# Design review: a minibinder against a Sphingomonas ACT domain-containing protein

## The starting interface

The target was an ACT domain-containing protein from an unclassified Sphingomonas, possibly represented here by a single domain. The binder was a 70-residue minibinder.

Target sequence: MRAAHHPAPAPGLHRATTTLVGVTTSCPSGLMRVLDAVLVTGGVPTQIAVRRAAASFRFSVVVADSAASPDRLRNRIAQIVGVRVVAARA

Starting design: MSEEEEGFLSYGSIFEVMVAIFEERKGRKPRSFREVASAFFDELLSDYERRVFRRLFELYLREEERRRRR

Predicted complex (target, then binder):
């Protein structure tokens, strides 16, 4: 049992964030499913960047307030067909 | 204040996604914001995609309300 004096692993007044970077071959379907998965975990996509490559889209999403750890977000998003996660870091 | 506000969803972030979808499905860059907005809800999106964007806009509005109450 832990005392309530210390914030759990999140920084003090700052929102905990996760930066997701990945590639999808099926935009917008793949990108939409990534964003939906983020929203389902209670996450707020505070920054979204998308860059078109030849046959794919590279995306970067900063997620705040998600109930899922970076590893759980990575695992959930990696299950999406046509989507590959490059990084999922706090 | 015009200073950077950590962790807030912006209209610009959502618009970047809309532009990316436009470019993929039309095969060209949009010529204006109005062109993106007009095409966005007509034939470019499925019902699923529209629901995701509606949730994003709802969160944007909620975040704006939160900022005003400070």
């Amino acid at each position: 049992m832990r005392a309530a004096h210390h914030p759990a692993p999140a920084p003090g007044l700052h929102r905990a964030t996760t930066t997701l970077v990945g590639v999808t071959t099926s935009c917008p379907s793949g990108l939409m499913r990534v964003l939906d998965a983020v929203l389902v975990t209670g996450g707020v996509p505070t920054q979204i960047a998308v860059r078109r490559a030849a046959a794919s889209f590279r995306f970067s999403v900063v997620v705040a307030d998600s109930a899922a750890s970076p590893d759980r977000l990575r695992n959930r998003i990696a299950q999406i067909v046509g989507v590959r996660v490059v990084a999922a870091r706090a | 204040m015009s200073e950077e506000e950590e962790g807030f969803l912006s209209y610009g972030s959502i618009f970047e996604v809309m532009v990316a979808i436009f470019e993929e499905r039309k095969g060209r860059k949009p010529r204006s914001f109005r062109e993106v907005a007009s095409a966005f809800f007509d034939e470019l999106l499925s019902d699923y995609e529209r629901r995701v964007f509606r949730r994003l806009f709802e969160l944007y509005l909620r975040e704006e309300e939160r900022r005003r109450r400070r």

All structures and binding effects described here came from computation, and none was measured.

The starting design sat on the target mainly through its first and third helices. From the first, Ser13 and Val17 met the target strand carrying Ile48, while Ile21 and Arg25 rested on target Pro28. From the third, Tyr48, Glu49, Val52, Phe53, Arg55 and Leu56 lined the target helix bearing Met32, Asp36 and Leu39. Farther along, binder Glu63 paired with target Arg15.

Each design added a mutation to the parent sequence, meaning the best sequence up to that point, and was compared with it.

## The target's Asp36 helix and neighboring strands

R55K changed binder Arg55, a third-helix residue that formed a salt bridge with target Asp36 and leaned on Leu39. In this variant, the predicted bond with the target was far stronger than in the starting design. Lysine kept the same partners. Elsewhere, binder Ile21 reached target Met32 and binder Glu24 reached target Cys27, while binder Leu56 left target Pro45. The slimmer cation may have let the helices settle differently, though its own contacts did not explain so large a gain. R55K was carried forward.

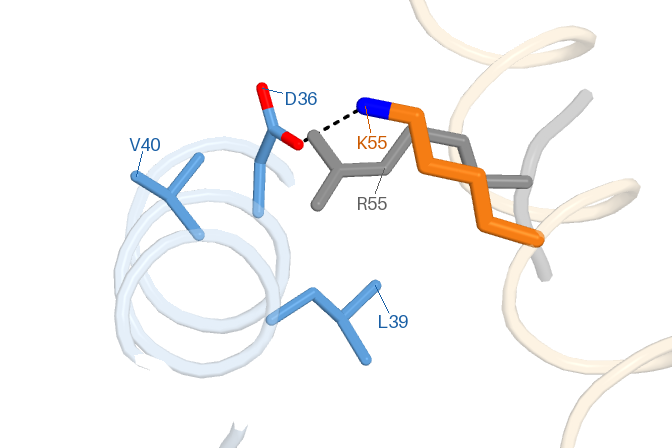
The R55K site, with the old side chain in gray, the new one in orange, and target Asp36, Leu39 and Val40 in blue. In every panel, a dashed line is a polar contact in that particular model; the text goes by what most predictions agree on, which may be fewer bonds.

S13R replaced Ser13 in the binder's first helix, which lay against target Ile48. The substitution sharply reduced predicted affinity. Arginine only grazed target Ile48 and Ala49, and binder Val17 and Ile21 lost their respective contacts with target Leu31 and Met32. There was probably too little room for a long, charged side chain where the helix met the strand.

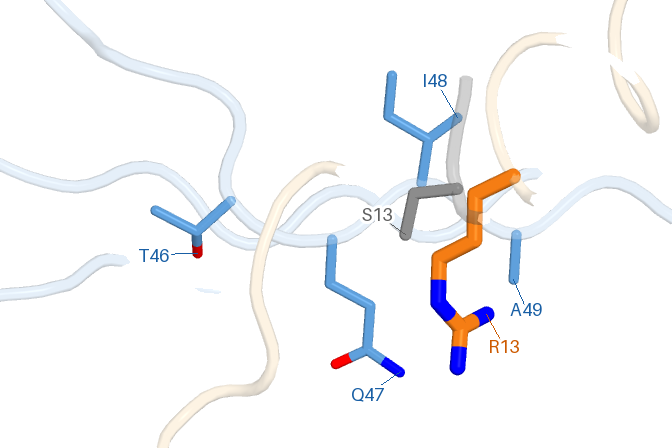
S13R beside target Thr46, Gln47, Ile48 and Ala49.

L59M altered Leu59 in the binder's third helix, which rested on target Val44. When it was introduced into the parent sequence, modelled binding declined steeply. Methionine touched target Leu39 and Pro45 as well as Val44, but binder Ile21 left target Met32, and a hydrogen bond from the backbone of binder Gly7 to target Arg15 disappeared. The wider local contact may have come at the expense of the overall fit.

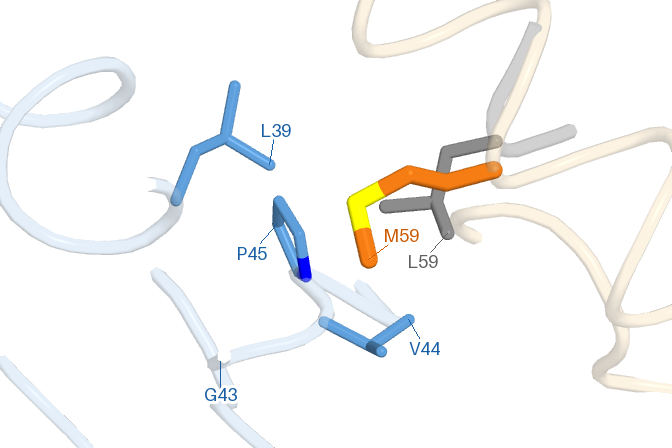
L59M with target Leu39, Gly43, Val44 and Pro45.

Y48R replaced third-helix Tyr48, which lay across target Met32, Arg33 and Asp36 and hydrogen-bonded to that aspartate. The variant's computed bond with the target was far weaker than that of the parent sequence. Arginine made a salt bridge with target Asp36 but brought its positive charge close to target Arg33. The binder shifted, and its Lys55 lost the bridge to Asp36. Repulsion and competition for the aspartate probably added to the cost of losing the ring.

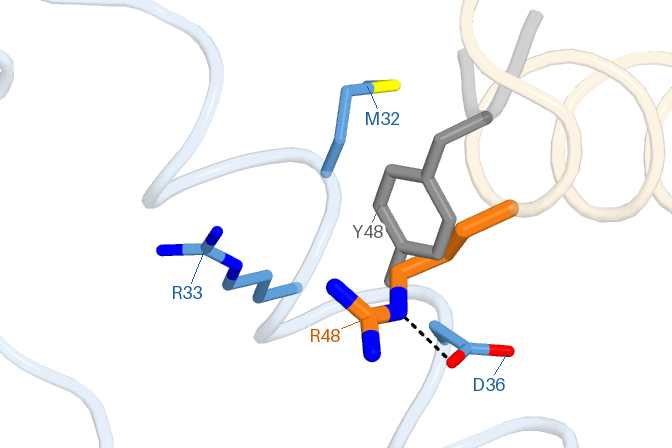
Y48R with target Met32, Arg33 and Asp36.

## Around target Arg15 and Met32

E63L removed the charge of third-helix Glu63, which bridged to target Arg15, touched Val44 and sat near the similarly charged Asp65. The substitution greatly reduced expected affinity. Leucine made only glancing contact with target Val44, and binder Gly7 lost its hydrogen bond to Arg15. The salt bridge was apparently worth more than any relief from repulsion by Asp65.

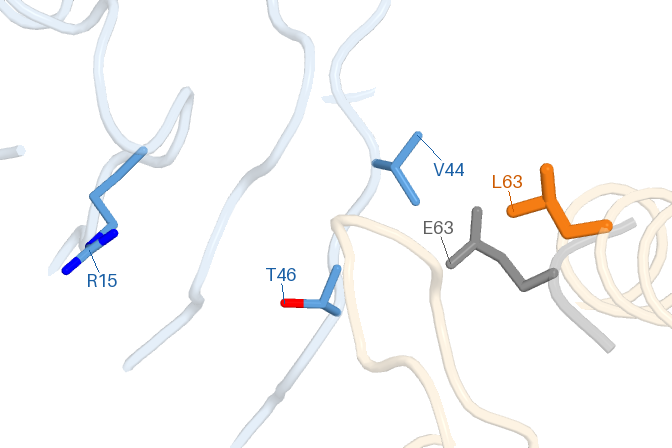
E63L near target Arg15, Val44 and Thr46.

F8M changed Phe8, a binder loop residue that only brushed target Arg15 and Thr46. With this mutation in the parent sequence, predicted binding declined. Methionine kept a faint contact with Thr46, and the other contacts were unchanged. The ring may have helped shape the loop, but the contacts offered no clear explanation.

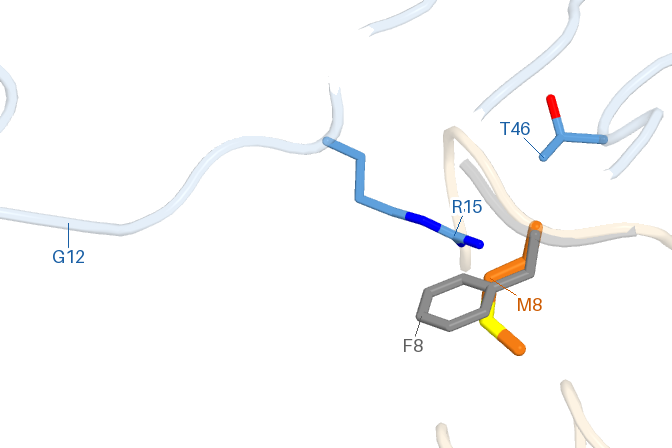
F8M near target Gly12, Arg15 and Thr46.

E63P put proline in place of binder Glu63, the partner of target Arg15 and Val44. In this design, the modelled association was much weaker than in the parent sequence. Proline made no lasting contact with the target, and binder Gly7 again lost its hydrogen bond. Besides removing the salt bridge, proline may have distorted the third helix, since it lacks the backbone NH that helical hydrogen bonding requires.

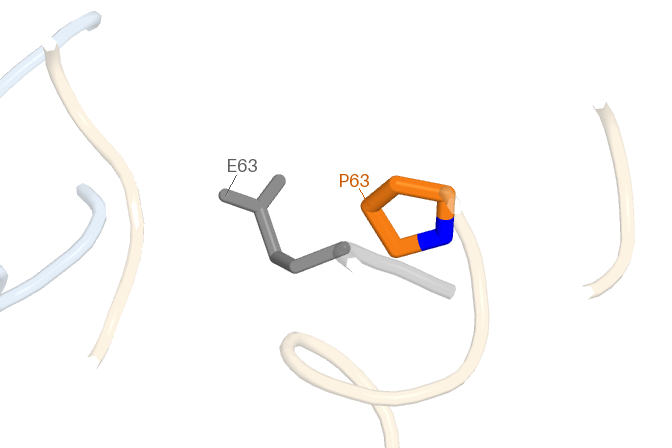
The E63P site, with the parent binder superimposed on the new pose.

Y48D placed an acid at binder Tyr48, whose ring had covered target Met32, Arg33 and Asp36. The substitution cut predicted affinity severely. Aspartate found no steady partner, and binder Lys55 lost its salt bridge with target Asp36. A short carboxylate probably could not span this surface and was poorly suited to approaching another acid.

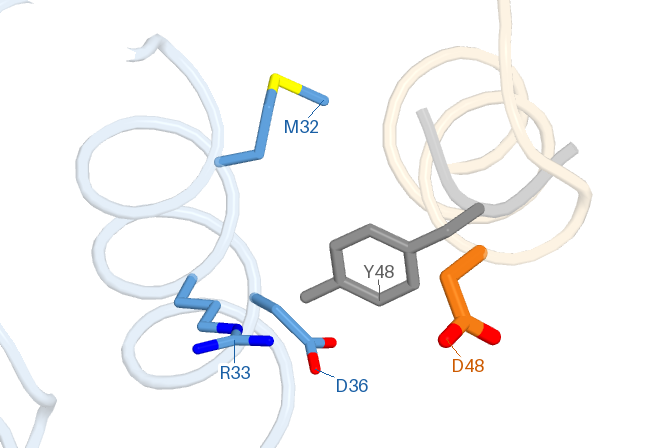
Y48D with target Met32, Arg33 and Asp36.

L9K changed Leu9, a binder loop residue in light contact with target Val44, Pro45, Thr46 and Ile48. When it was introduced, computed binding fell sharply. The binder moved, leaving lysine skimming target Ile48, Ala49 and Val50, and binder Gly7, Ser13 and Ile21 each lost an interaction. Loose as it was, the leucine may have helped position the loop over a largely nonpolar patch.

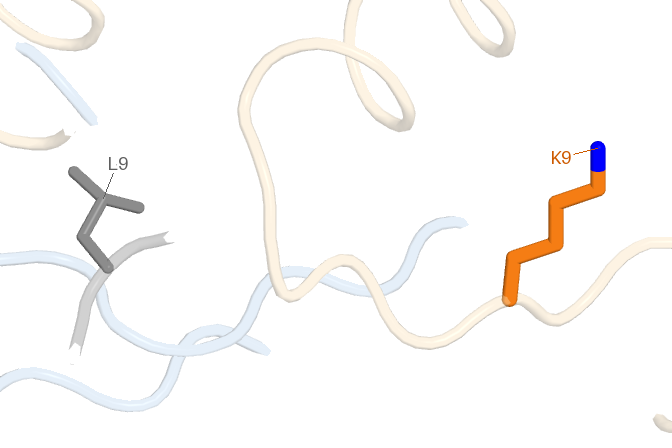
The L9K site, with the parent binder overlaid on the new pose.

Y48N exchanged binder Tyr48, with its hydrogen bond to target Asp36 and contacts to Met32 and Arg33, for a small neutral amide. The variant's predicted hold on the target was far weaker than that of the parent sequence. The binder could not be placed reliably, so no new contacts could be described. Together with the arginine and aspartate designs, this suggested that polarity alone could not replace tyrosine's broad ring and hydroxyl.

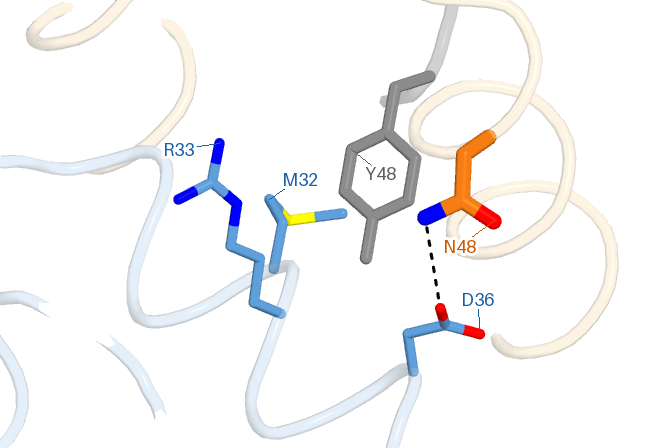
Y48N with target Met32, Arg33 and Asp36.

R66W replaced Arg66, late in the binder's third helix, which bridged to target Asp65 while lying near the positive charge of target Arg15. The substitution was roughly neutral with respect to predicted affinity. Tryptophan settled against target Ala10 and Pro11, and binder Phe8 also reached Pro11. New packing and reduced repulsion may have offset the lost salt bridge. The parent sequence was retained.

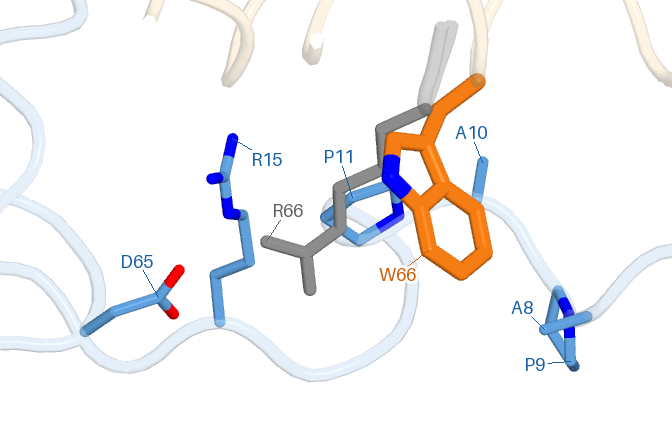
R66W with target Ala8 through Pro11, Arg15 and Asp65.

E63F put an aromatic ring at binder Glu63, which had engaged target Arg15 and Val44. On its introduction, modelled binding declined steeply. Phenylalanine kept the Val44 contact, but binder Leu59 lost its own, and neither the salt bridge nor the binder Gly7 hydrogen bond to target Arg15 survived. As with leucine and proline, the missing negative charge was the likeliest cause.

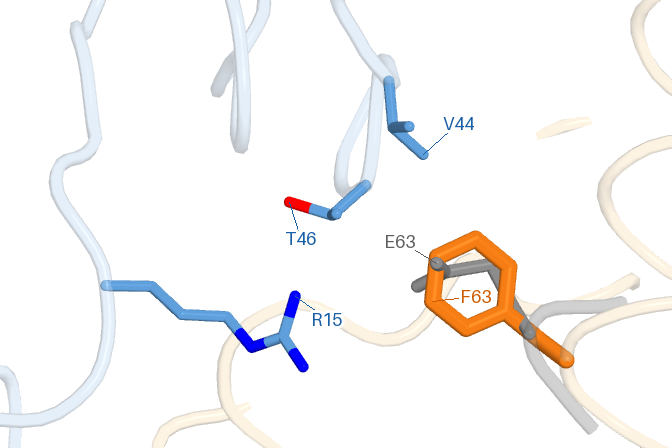
E63F near target Arg15, Val44 and Thr46.

## The target's Pro28 patch and the binder's tail

I21T changed Ile21 in the binder's first helix, which sat against target Pro28 and Met32. In this variant, the computed interaction was much weaker than in the parent sequence. Threonine reached only Pro28. Binder Phe53 also left target Met32, and binder Glu63 left target Val44. The smaller, more polar side chain probably covered this hydrophobic patch less well.

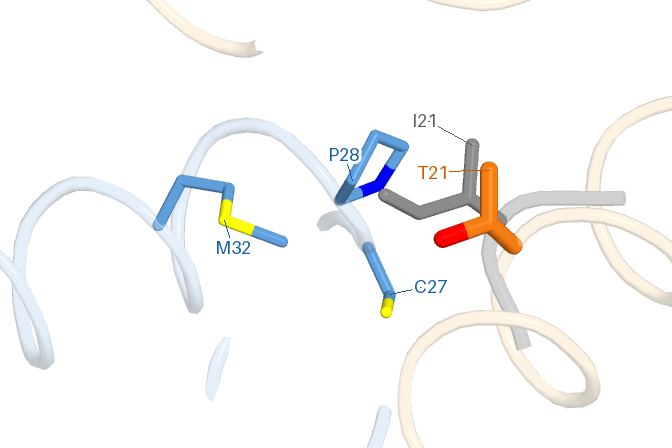
I21T with target Cys27, Pro28 and Met32.

R70I altered the binder's C-terminal Arg70, which had no persistent contact with the target. The substitution reduced predicted affinity. Isoleucine had no such contact either, so the interface did not account for the loss.

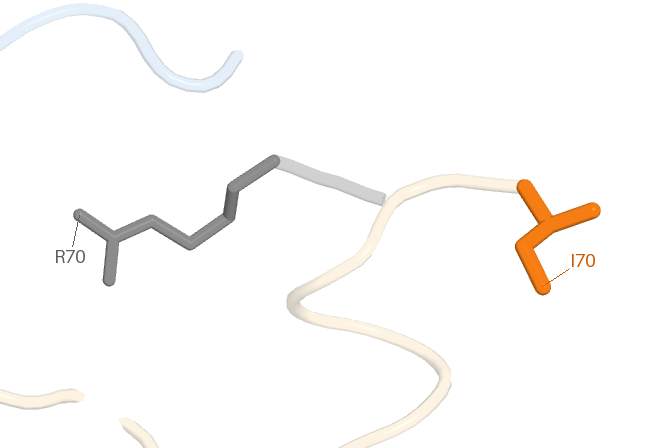
The R70I site, with the parent binder superimposed on the new pose.

E24M replaced Glu24 in the binder's first helix, which in the parent sequence lay against target Cys27, Pro28 and Phe57. When it was introduced, predicted binding improved. Methionine fitted among target Ser26, Pro28, Leu31 and Phe57. Binder Ala20 gained contact with target Val50, binder Glu23 met target Phe57, and the backbone of binder Gly27 hydrogen-bonded to target Arg52, although binder Val17, Phe53 and Leu56 each gave up some packing. A flexible nonpolar side chain probably suited this mostly hydrophobic site better than a carboxylate, which is costly to remove from water. E24M joined R55K in the parent sequence.

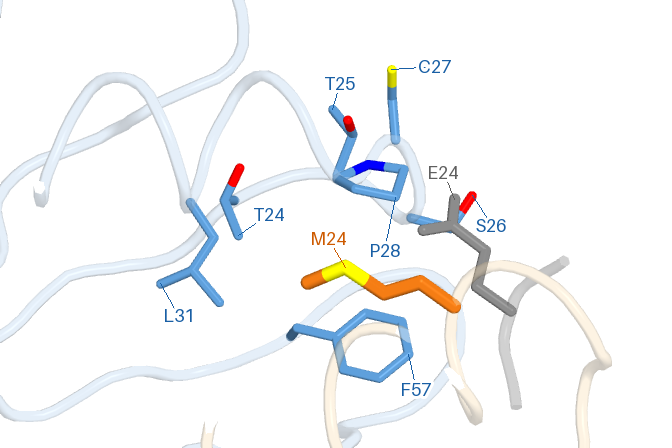
E24M among target residues including Ser26, Cys27, Pro28, Leu31 and Phe57.

## The target strand from Ile48 to Val50

A20E enlarged first-helix Ala20, which rested on target Val50. The variant's expected bond with the target was weaker than that of the new parent sequence. Glutamate still touched Val50, and binder Met24 and Phe53 gained packing. However, binder Ser13 lost its packing and hydrogen bond with target Ile48, and binder Leu9 left target Pro45. The larger, charged residue may have nudged that end of the helix away from the strand.

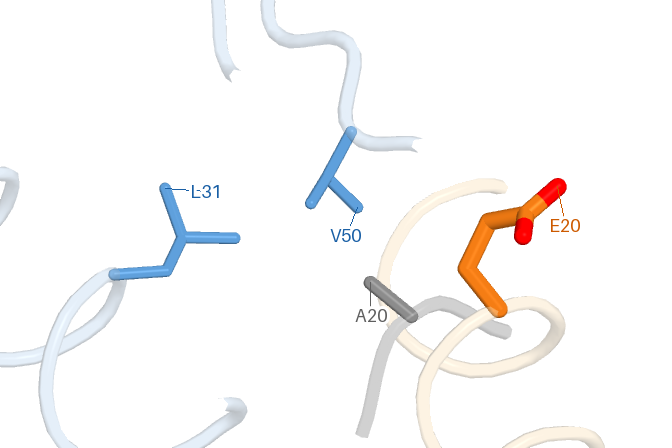
A20E with target Leu31 and Val50.

S13R was next made in the current parent sequence, where binder Ser13 both touched target Ile48 and hydrogen-bonded to its backbone. The substitution greatly reduced modelled affinity. Arginine scarcely reached Ile48, the binder shifted, and its Leu9 and Glu23 lost their contacts. A large loss in both backgrounds supported the inference that this position needed a small side chain.

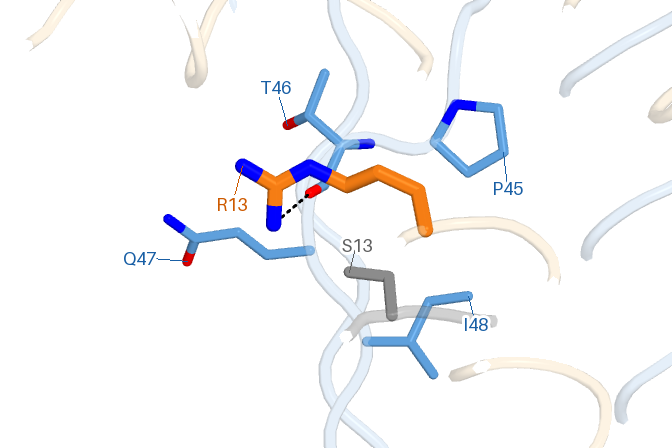
S13R beside target Pro45, Thr46, Gln47 and Ile48.

E16D shortened first-helix Glu16, which lay on target Ala49 and hydrogen-bonded to the backbone of target Val50. With this mutation, predicted binding held about steady. Aspartate only brushed target Ile48, and binder Ser13 lost its hydrogen bond. Meanwhile binder Tyr48 and Phe53 regained target Met32, and binder Leu56 regained target Leu39. Closer packing on the target helix may have balanced a looser hold on the strand. The mutation was not kept.

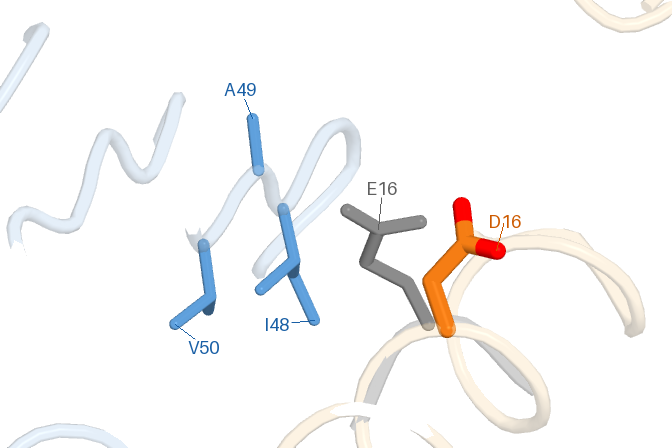
E16D with target Ile48, Ala49 and Val50.

## The whole interface

The best design carried R55K and E24M. It was predicted to bind far better than the starting design, and its interface was modelled with confidence.

Final sequence: MSEEEEGFLSYGSIFEVMVAIFEMRKGRKPRSFREVASAFFDELLSDYERRVFRKLFELYLREEERRRRR

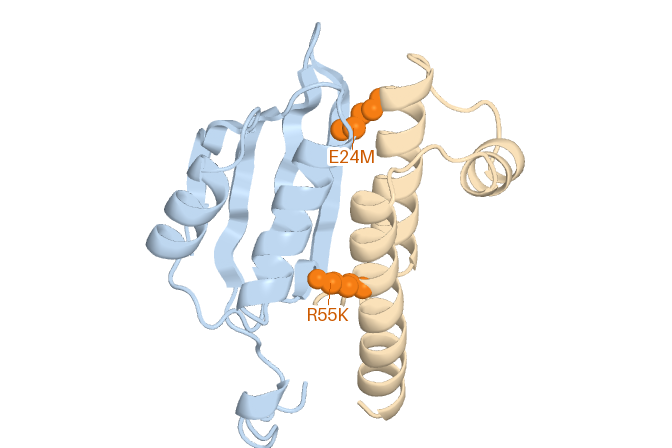
The whole final complex, with the target in pale blue, the binder in pale orange, and the R55K and E24M side chains as orange spheres.

Along the target helix, the predictions favored lysine over arginine at binder position 55, paired with target Asp36, and tyrosine at position 48, lying over target Arg33 and hydrogen-bonding to the same aspartate. Around target Pro28, they favored substantial nonpolar side chains, with binder Ile21 reaching target Met32 and binder Met24 reaching target Leu31 and Phe57. Against the target strand, they preferred the small binder residues Ser13 and Ala20. Near target Arg15 and Val44, they favored glutamate at binder position 63 and leucine at 59, with Phe8 and Leu9 kept in the binder's loop.

The predictions argued against long charged side chains at binder positions 9, 13 and 20, a smaller polar residue at 21, and removal of the tyrosine at 48 or the acid at 63. Isoleucine at 70 was also disfavored, for no evident reason, whereas aspartate at 16 and tryptophan at 66 were tolerated. A new local contact did not ensure better predicted binding, and many of the largest losses coincided with the disappearance of the hydrogen bond between binder Gly7 and target Arg15, even when the mutation lay far from it.